Target, the Blr5450 protein from Bradyrhizobium: MPTIVTTSPRGGGPSATRFCSPYETTHDGPPMVTAKLRFLHSPDADPLEAFSPSGPFGILVMAIVGPADGPGQESFDFMLCTPDWFSSNMEDDLTIGRHHVFVKQYDYPRLQAFVEAYCAECSGTSWKEVAEKLSRLGKWEFEDYIS

Starting design, a 66-residue minibinder: MTPEELEELAEEFFERFKRDNPGVRDPRAAHRAMYRAYKGLPPEVGDQFERFLRAARRVLKRKGLW

Predicted structure:
């Protein structure tokens, strides 16, 4: 009987951490929780609505999001930037571009509508499930607490 | 709370951040920690989240961090 010694790593699902967001599908039964954007804030551009860059830019945006039918909110942060800004500010020649929103130009109403629409599609049976979906857009403030 | 009261509270939370994170000079880390501390207040006290975030940024600017 030939004995096959496999040296292949069994980490065949290498992107689990990168995808941090097992998709959540709508289910029959329990009440669904859906995300709702409370507001957007940027410590780099305050007030965010009046930010008026004249060229390449990159700002941290905190999306403050909570349950549509309940109290509370948590932050989900992303870098809002132009591709030229991102290229010029890379710390390495290769990086994972997680939690970036790329724009050709700054347009606050369009950004707000985009995040609102994203939130409206994030539903689950608990807030934790919704937050995991939101974490595909921005870094969840509790992302590192469970690890 | 008034804007002045929010800034005073933000300053208290900034001092907490400094004590808990000696040597950390990242203003975005400080701002997020201050927000997290504000969220820990009872809802009837801590429900002015956007106004607090603005106050916290102003405090950090006065401290030369932003």
């Amino acid at each position: 009987m030939p004995t096959i010694v496999t040296t292949s790593p069994r980490g065949g699902g290498p992107s689990a951490t990168r995808f941090c967001s097992p998709y959540e599908t709508t289910h029959d039964g329990p009440p669904m929780v859906t995300a709702k954007l409370r507001f957007l804030h940027s410590p780099d551009a305050d007030p965010l609505e009046a930010f008026s860059p004249s060229g390449p830019f990159g700002i941290l945006v905190m999306a403050i999001v909570g349950p549509a039918d309940g109290p509370g909110q948590e932050s989900f942060d992303f870098m809002l930037c132009t591709p030229d800004w991102f290229s010029s500010n890379m710390e390495d020649d290769l990086t994972i571009g997680r939690h970036h929103v790329f724009v050709k130009q700054y347009d606050y109403p369009r950004l707000q509508a985009f995040v609102e629409a994203y939130c409206a599609e994030c539903s689950g049976t608990s807030w934790k499930e919704v937050a995991e979906k939101l974490s595909r857009l921005g870094k969840w403030e509790f992302e590192d607490y469970i690890s | 709370m008034t804007p002045e009261e929010l800034e005073e509270l933000a300053e208290e939370f900034f001092e907490r951040f400094k004590r808990d994170n000696p040597g950390v000079r990242d203003p975005r880390a400080a701002h997020r920690a201050m927000y997290r501390a504000y969220k820990g207040l009872p809802p009837e006290v801590g429900d002015q989240f956007e106004r607090f975030l603005r106050a916290a940024r102003r405090v950090l600017k006065r401290k030369g961090l932003w």

The site on the target centered on strands bearing F39, H41, L60, M62 and I64, a largely nonpolar surface. Around it lay a loop carrying P43 and the acidic D44 and D46, along with the polar residues Q73, S75, D77 and E141. The binder faced this site with helix 2 (R28, H31, R32, Y35, R36 and K39), helix 3 (F49, E50, L53, R54 and R57) and its terminal residue, W66.

All structures here were computer models, and the effects on binding were predicted from them rather than measured. Each candidate was made from the current lead, initially the starting design, and compared with it.

## Candidate 1: H31E

H31E, in helix 2, sharply decreased predicted affinity. The histidine had rested against the target's P43, whereas the glutamate variant could not be placed reliably on the target. A negative charge may have been unwelcome so near the acidic loop.

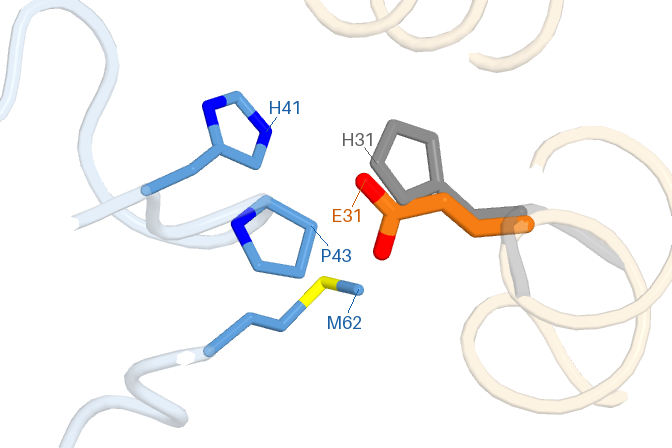
H31E overlaid on the earlier pose, with the old side chain in gray, the new one in orange and target residues H41, P43 and M62 in blue. In every panel, a dashed line is a polar contact in that particular model; the discussion ignores those that don't recur across predictions.

## Candidate 2: R28G

With R28G in helix 2, the modelled interaction got much weaker. The arginine had formed a salt bridge with the target's D44 and lain against L60, and without it no convincing binding mode emerged. Glycine can supply neither contact, and its flexibility may also have loosened the helix.

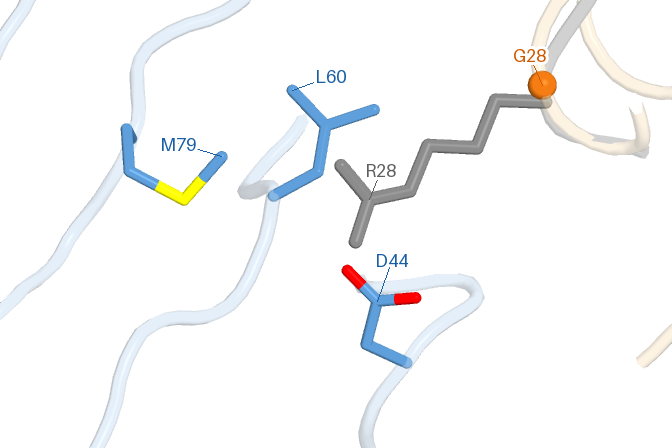
R28G superimposed on the earlier pose, beside target residues D44, L60 and M79.

## Candidate 3: L53Y

The helix 3 mutation L53Y underperformed badly in silico. Leucine had nestled among the target's F39, H41, M62 and I64, at the heart of the site. The tyrosine variant had no dependable placement, perhaps because its rigid ring and hydroxyl needed more room than these residues allowed.

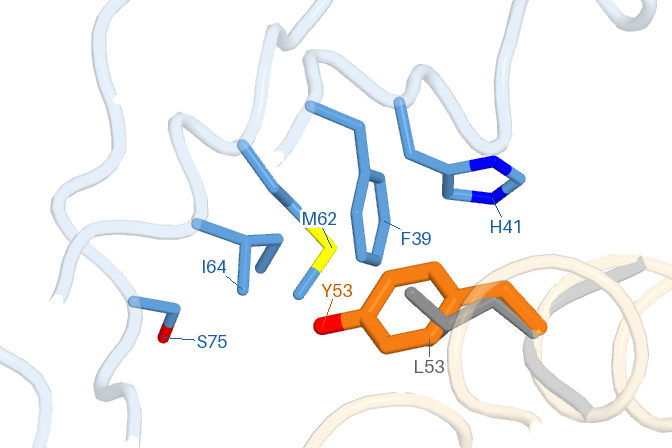
L53Y laid over the earlier pose, among target residues F39, H41, M62, I64 and S75.

## Candidate 4: R28I

Predicted affinity was far lower with R28I in helix 2. Where arginine had reached both D44 and L60 on the target, isoleucine left the complex poorly defined. Isoleucine could in principle pack against a leucine but cannot pair with an aspartate, which suggested that this position needed charge or reach as well as nonpolar bulk.

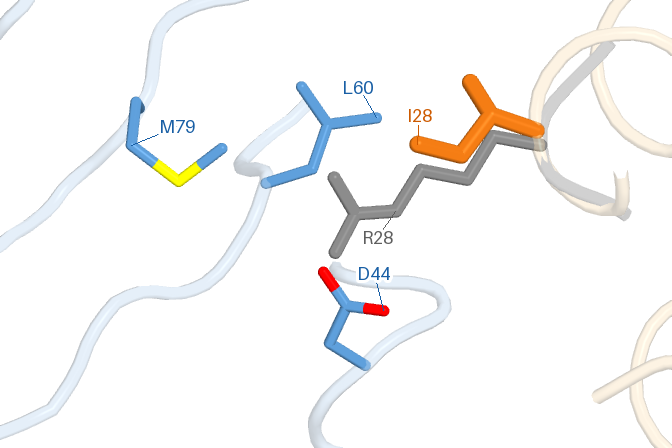
R28I overlaid on the earlier pose, with target residues D44, L60 and M79.

## Candidate 5: Y35N

Y35N, in helix 2, left predicted affinity essentially unchanged, and the starting design remained the current lead. Tyrosine had leaned on the target's I64, while the smaller asparagine only grazed M62.

Elsewhere, the binder's K39 and F49 gained packing against the target's Q73 and I64, respectively. Binder R32 lost its salt bridge to D77, R57 its packing on D46, and W66 its hydrogen bond to the P43 backbone. The gains may have offset the losses, and the aromatic ring appeared dispensable.

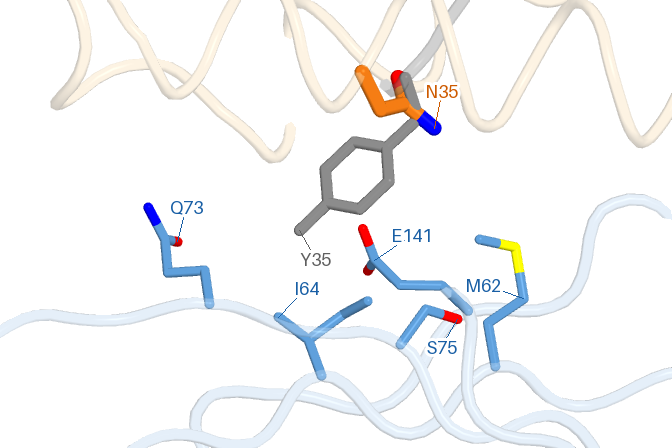
Y35N with target residues M62, I64, Q73, S75 and E141.

## Candidate 6: Y35M

Y35M, at the same position, greatly increased predicted affinity, and this candidate became the current lead. In place of tyrosine's contact with the target's I64, methionine lay against S75 and E141. New packing also formed between binder H31 and target M62, binder F49 and target I64, and binder W66 and target L60.

The binder gave up the salt bridges from R28 to D44 and from R32 to D77, along with W66's hydrogen bond to the P43 backbone. A flexible, nonpolar side chain plausibly let the helices settle more snugly, with packing that outweighed the lost polar contacts.

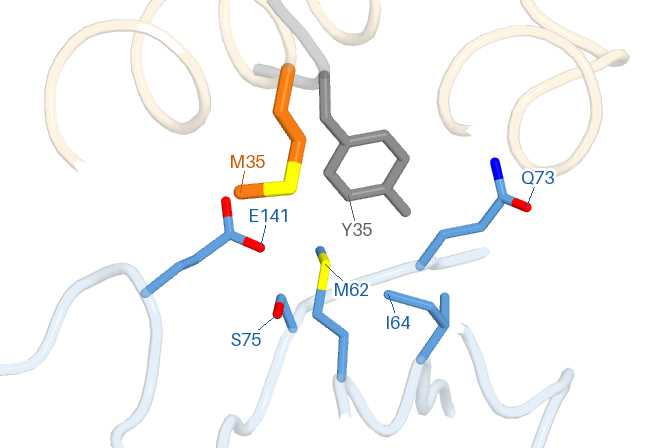
Y35M among target residues M62, I64, Q73, S75 and E141.

## Candidate 7: R57K

R57K, in helix 3, made the modelled interaction far weaker. Arginine had hydrogen-bonded to the backbone of the target's P43 and packed along P43 and D46. Lysine kept the charge, yet yielded no trustworthy complex. The loop therefore seemed to need arginine's longer reach or its flat guanidinium group.

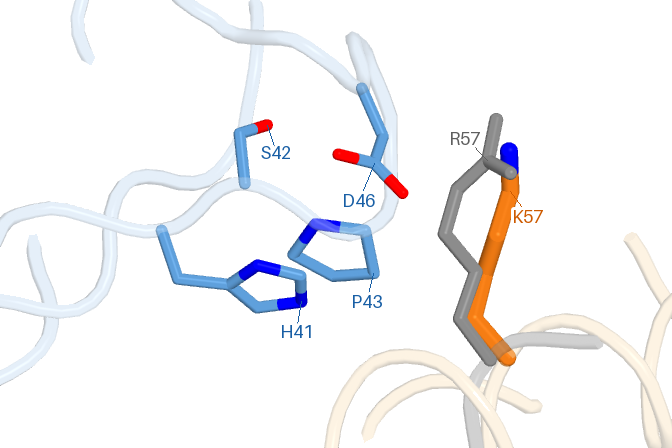
R57K beside target residues H41, S42, P43 and D46.

## Candidate 8: K39Q

Predicted affinity decreased steeply with K39Q in helix 2. Glutamine preserved lysine's hydrogen bond to the backbone of the target's Q73, but not its salt bridge with E141. The binder's M35 also stopped packing against E141, and R36 lost its hydrogen bond to that residue's backbone. The positive charge probably helped hold this whole stretch of helix against the target.

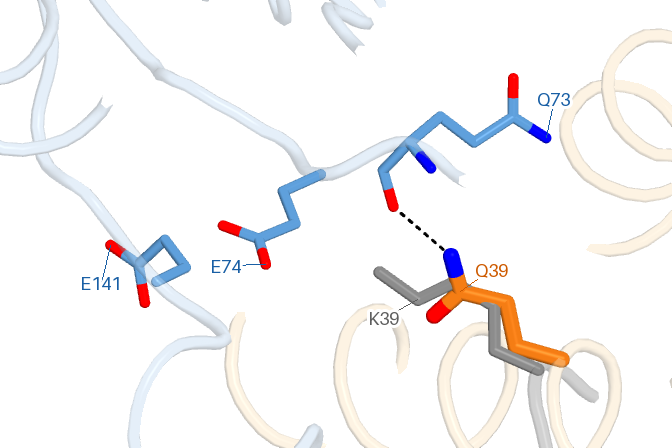
K39Q with target residues Q73, E74 and E141.

## Candidate 9: R57L

The candidate carrying R57L in helix 3 underperformed the current lead by a wide margin in silico. Arginine's contacts with the target's P43 and D46 gave way to an uncertain binding mode. Leucine's side chain cannot donate a hydrogen bond or complement an acidic loop, and nonpolar bulk was apparently no substitute.

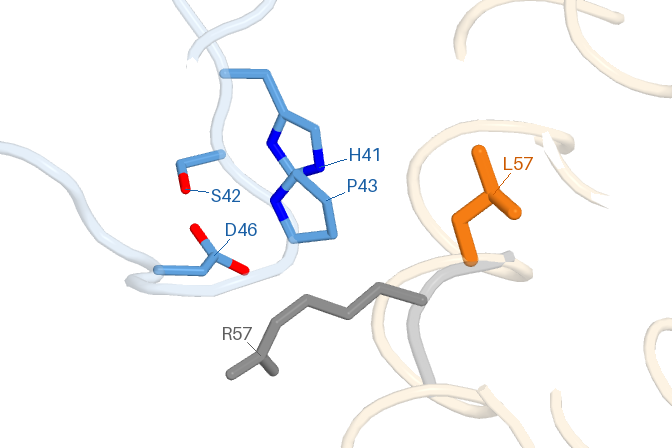
R57L superimposed on the earlier pose, near target residues H41, S42, P43 and D46.

## Candidate 10: H31Y

H31Y, in helix 2, gave a much lower predicted affinity. In the current lead, histidine sat against the target's M62, but with tyrosine the binder found no clear seat. The larger ring may have crowded the space between helix 2 and the target's strands.

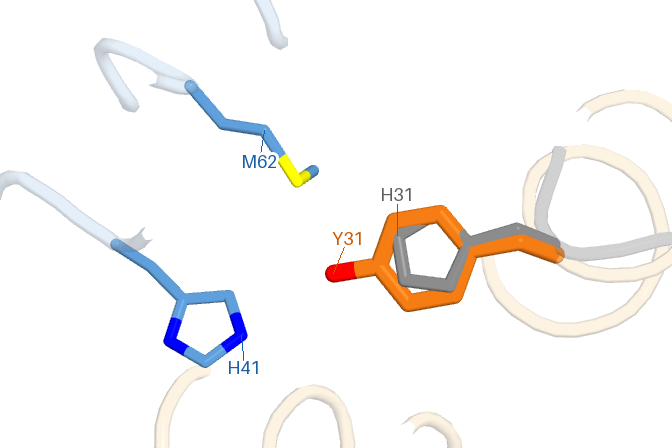
H31Y laid over the earlier pose, with target residues H41 and M62.

## Candidate 11: H31W

The modelled interaction also got much weaker with H31W. Histidine's packing on the target's M62 was replaced by an arrangement too uncertain to interpret. Tryptophan is bulkier still than tyrosine, so the result was consistent with limited room at this helix 2 position.

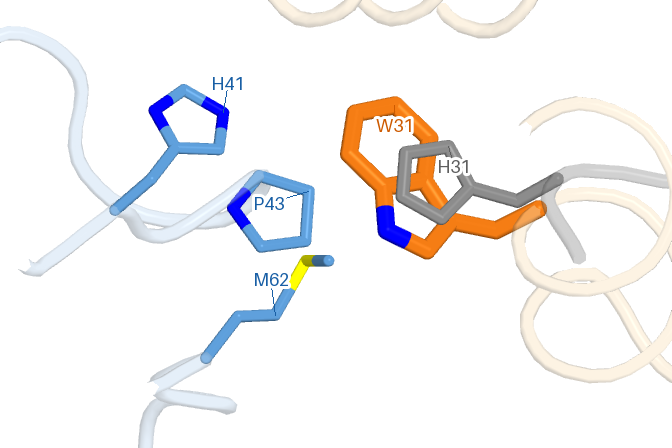
H31W beside target residues H41, P43 and M62.

## Candidate 12: L53Q

A large decrease in predicted affinity followed L53Q in helix 3. Leucine had contacted the target's F39, H41, M62 and I64, whereas the glutamine variant did not dock convincingly. The two side chains are similar in size, so the likely cost was burying a polar amide against a mostly nonpolar patch.

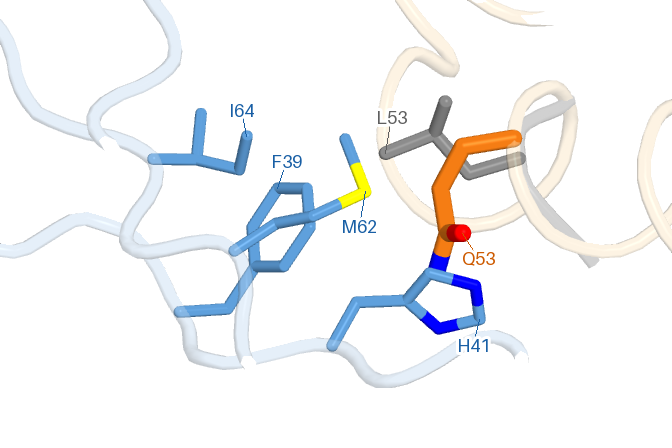
L53Q overlaid on the earlier pose, among target residues F39, H41, M62 and I64.

## Candidate 13: E50W

E50W, in helix 3, heavily underperformed in silico. Glutamate had lain against the target's F39, presumably through its methylene groups. Although tryptophan often packs well with phenylalanine, no reliable complex resulted, and the indole may have been too large for this spot.

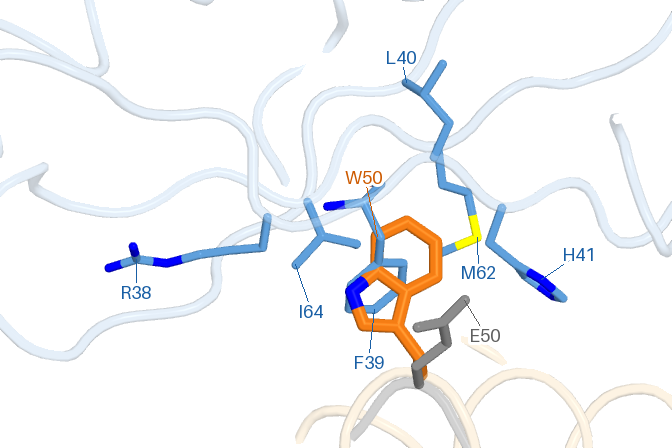
E50W superimposed on the earlier pose, with target residues R38, F39, L40, H41, M62 and I64.

## Candidate 14: W66L

With W66L in the binder's terminal loop, predicted affinity was higher, and the mutation joined Y35M in the current lead. Tryptophan had touched the target's P43 and L60 and hydrogen-bonded to D44, while leucine kept only the P43 contact.

Meanwhile, binder R28 recovered its salt bridge with D44 and binder H31 its packing on P43, although R36 lost its hydrogen bond to the target's E141 backbone. The smaller side chain may have given its neighbors better access to the acidic loop.

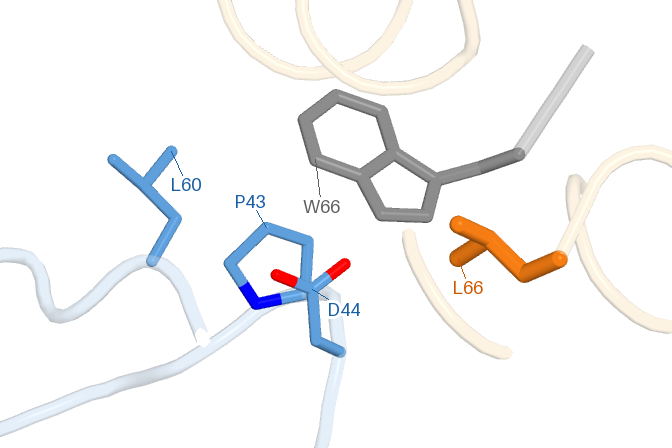
W66L with target residues P43, D44 and L60.

## Candidate 15: L53K

L53K, in helix 3, drastically decreased predicted affinity. Leucine's fit among the target's F39, H41, M62 and I64 gave way to an ill-defined complex. Burying a charge there without an acidic partner would be costly, which supported the view that this patch favored a compact hydrocarbon.

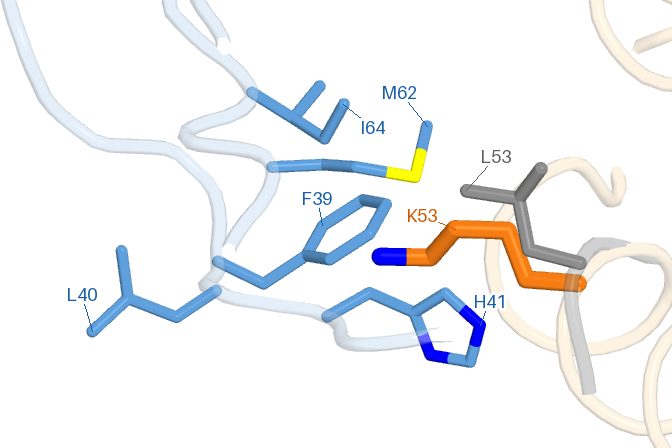
L53K laid over the earlier pose, among target residues F39, L40, H41, M62 and I64.

## Candidate 16: E50D

Predicted affinity was far lower with E50D in helix 3. Aspartate still touched the target's F39, as glutamate had, and binder R36 even regained its hydrogen bond to the E141 backbone. The contacts did not explain the result, though aspartate's poorer helix propensity might have contributed.

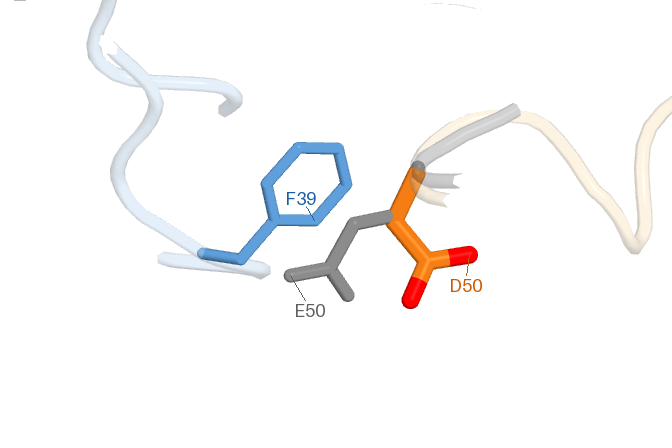
E50D beside target residue F39.

## Candidate 17: F49L

The helix 3 mutation F49L outperformed the current lead in silico and was carried forward with Y35M and W66L. Leucine retained phenylalanine's contacts with the target's F39 and Q73 but no longer reached I64. Binder L53 also lost touch with I64, while M35 gained packing against the target's M62. The smaller side chain may have allowed the binder to shift toward M62.

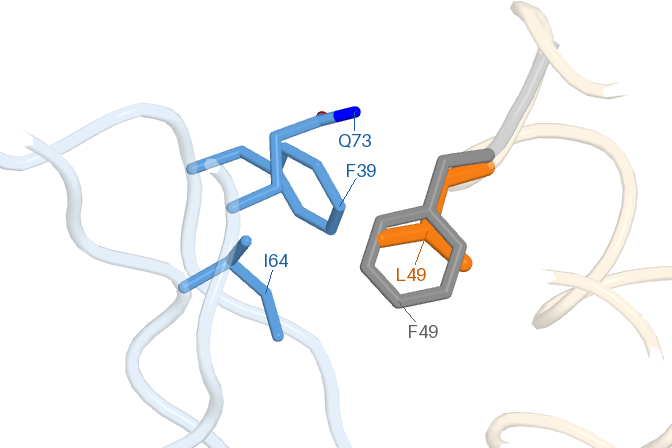
F49L with target residues F39, I64 and Q73.

## Candidate 18: K39N

K39N, in helix 2, left the modelled interaction much weaker. Lysine had hydrogen-bonded to the target's Q73 backbone and paired with E141, but asparagine merely brushed Q73. Like glutamine, it lacked the charge, and it was probably also too short to keep the hydrogen bond.

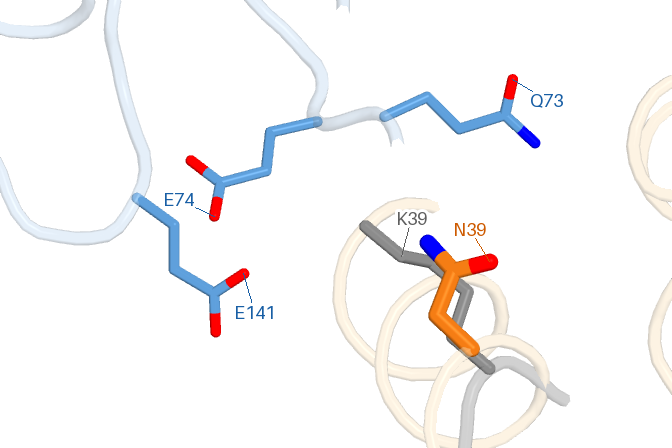
K39N near target residues Q73, E74 and E141.

## Candidate 19: H31Y

H31Y, now made in a lead that also carried W66L and F49L, decreased predicted affinity, though less severely than before. Tyrosine kept histidine's packing on the target's P43 and M62, and added both packing and a hydrogen bond with H41. These extra contacts did not account for the decrease, but fitting the larger ring may have introduced strain.

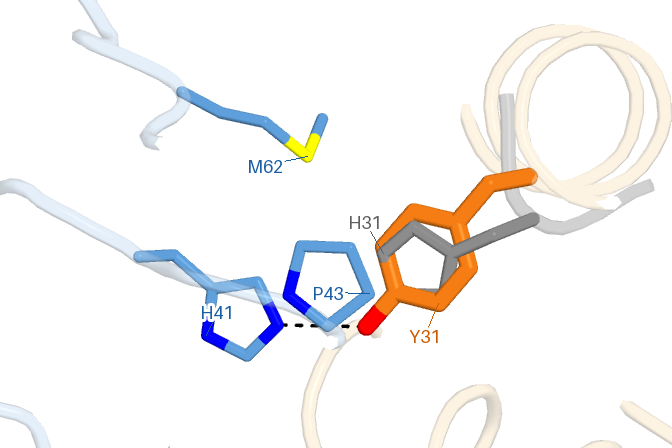
H31Y with target residues H41, P43 and M62.

## What the predictions favored

The best design overall was candidate 17, which combined Y35M, F49L and W66L and had a confidently modelled interface and a far higher predicted affinity than the start.

Final sequence: MTPEELEELAEEFFERFKRDNPGVRDPRAAHRAMMRAYKGLPPEVGDQLERFLRAARRVLKRKGLL

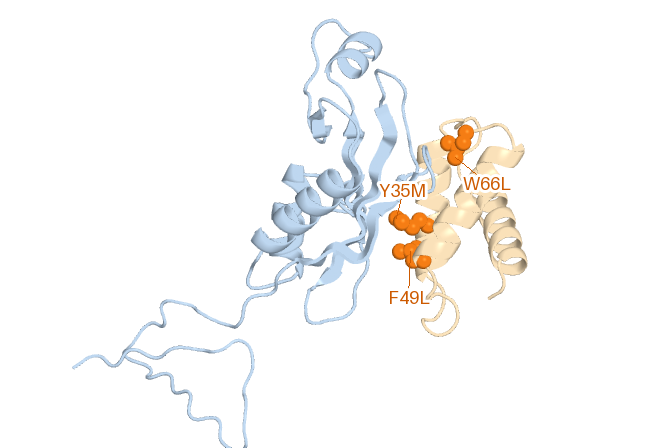
The whole final complex, with the target in pale blue, the binder in pale orange and the side chains of M35, L49 and L66 as orange spheres.

The predictions favored a nonpolar center built from medium-sized side chains. Binder L53 sat on the target's F39, H41 and M62, and aromatic, polar and charged replacements all fared much worse. Around it, methionine was preferred at binder position 35, against M62 and S75. Leucine was preferred to the original aromatic residues at position 49, against F39 and Q73, and at position 66, against P43. Binder H31 and E50 outperformed every replacement tried in silico.

At the rim, the models favored long, positively charged binder side chains: R28 for the target's D44, K39 for E141 and the Q73 backbone, and R57 for the P43 backbone and D46. In the final model, binder R36 also engaged E141, F142 and Y145, and R54 paired with D46, although neither position was varied.

The predictions argued against larger rings at binder positions 31, 50 and 53, an acid at 31, polarity at 53, and loss of the positive charge at 28, 39 or 57. Even the conservative R57K and E50D were strongly disfavored, so this target appeared to select for side-chain length and shape as well as charge.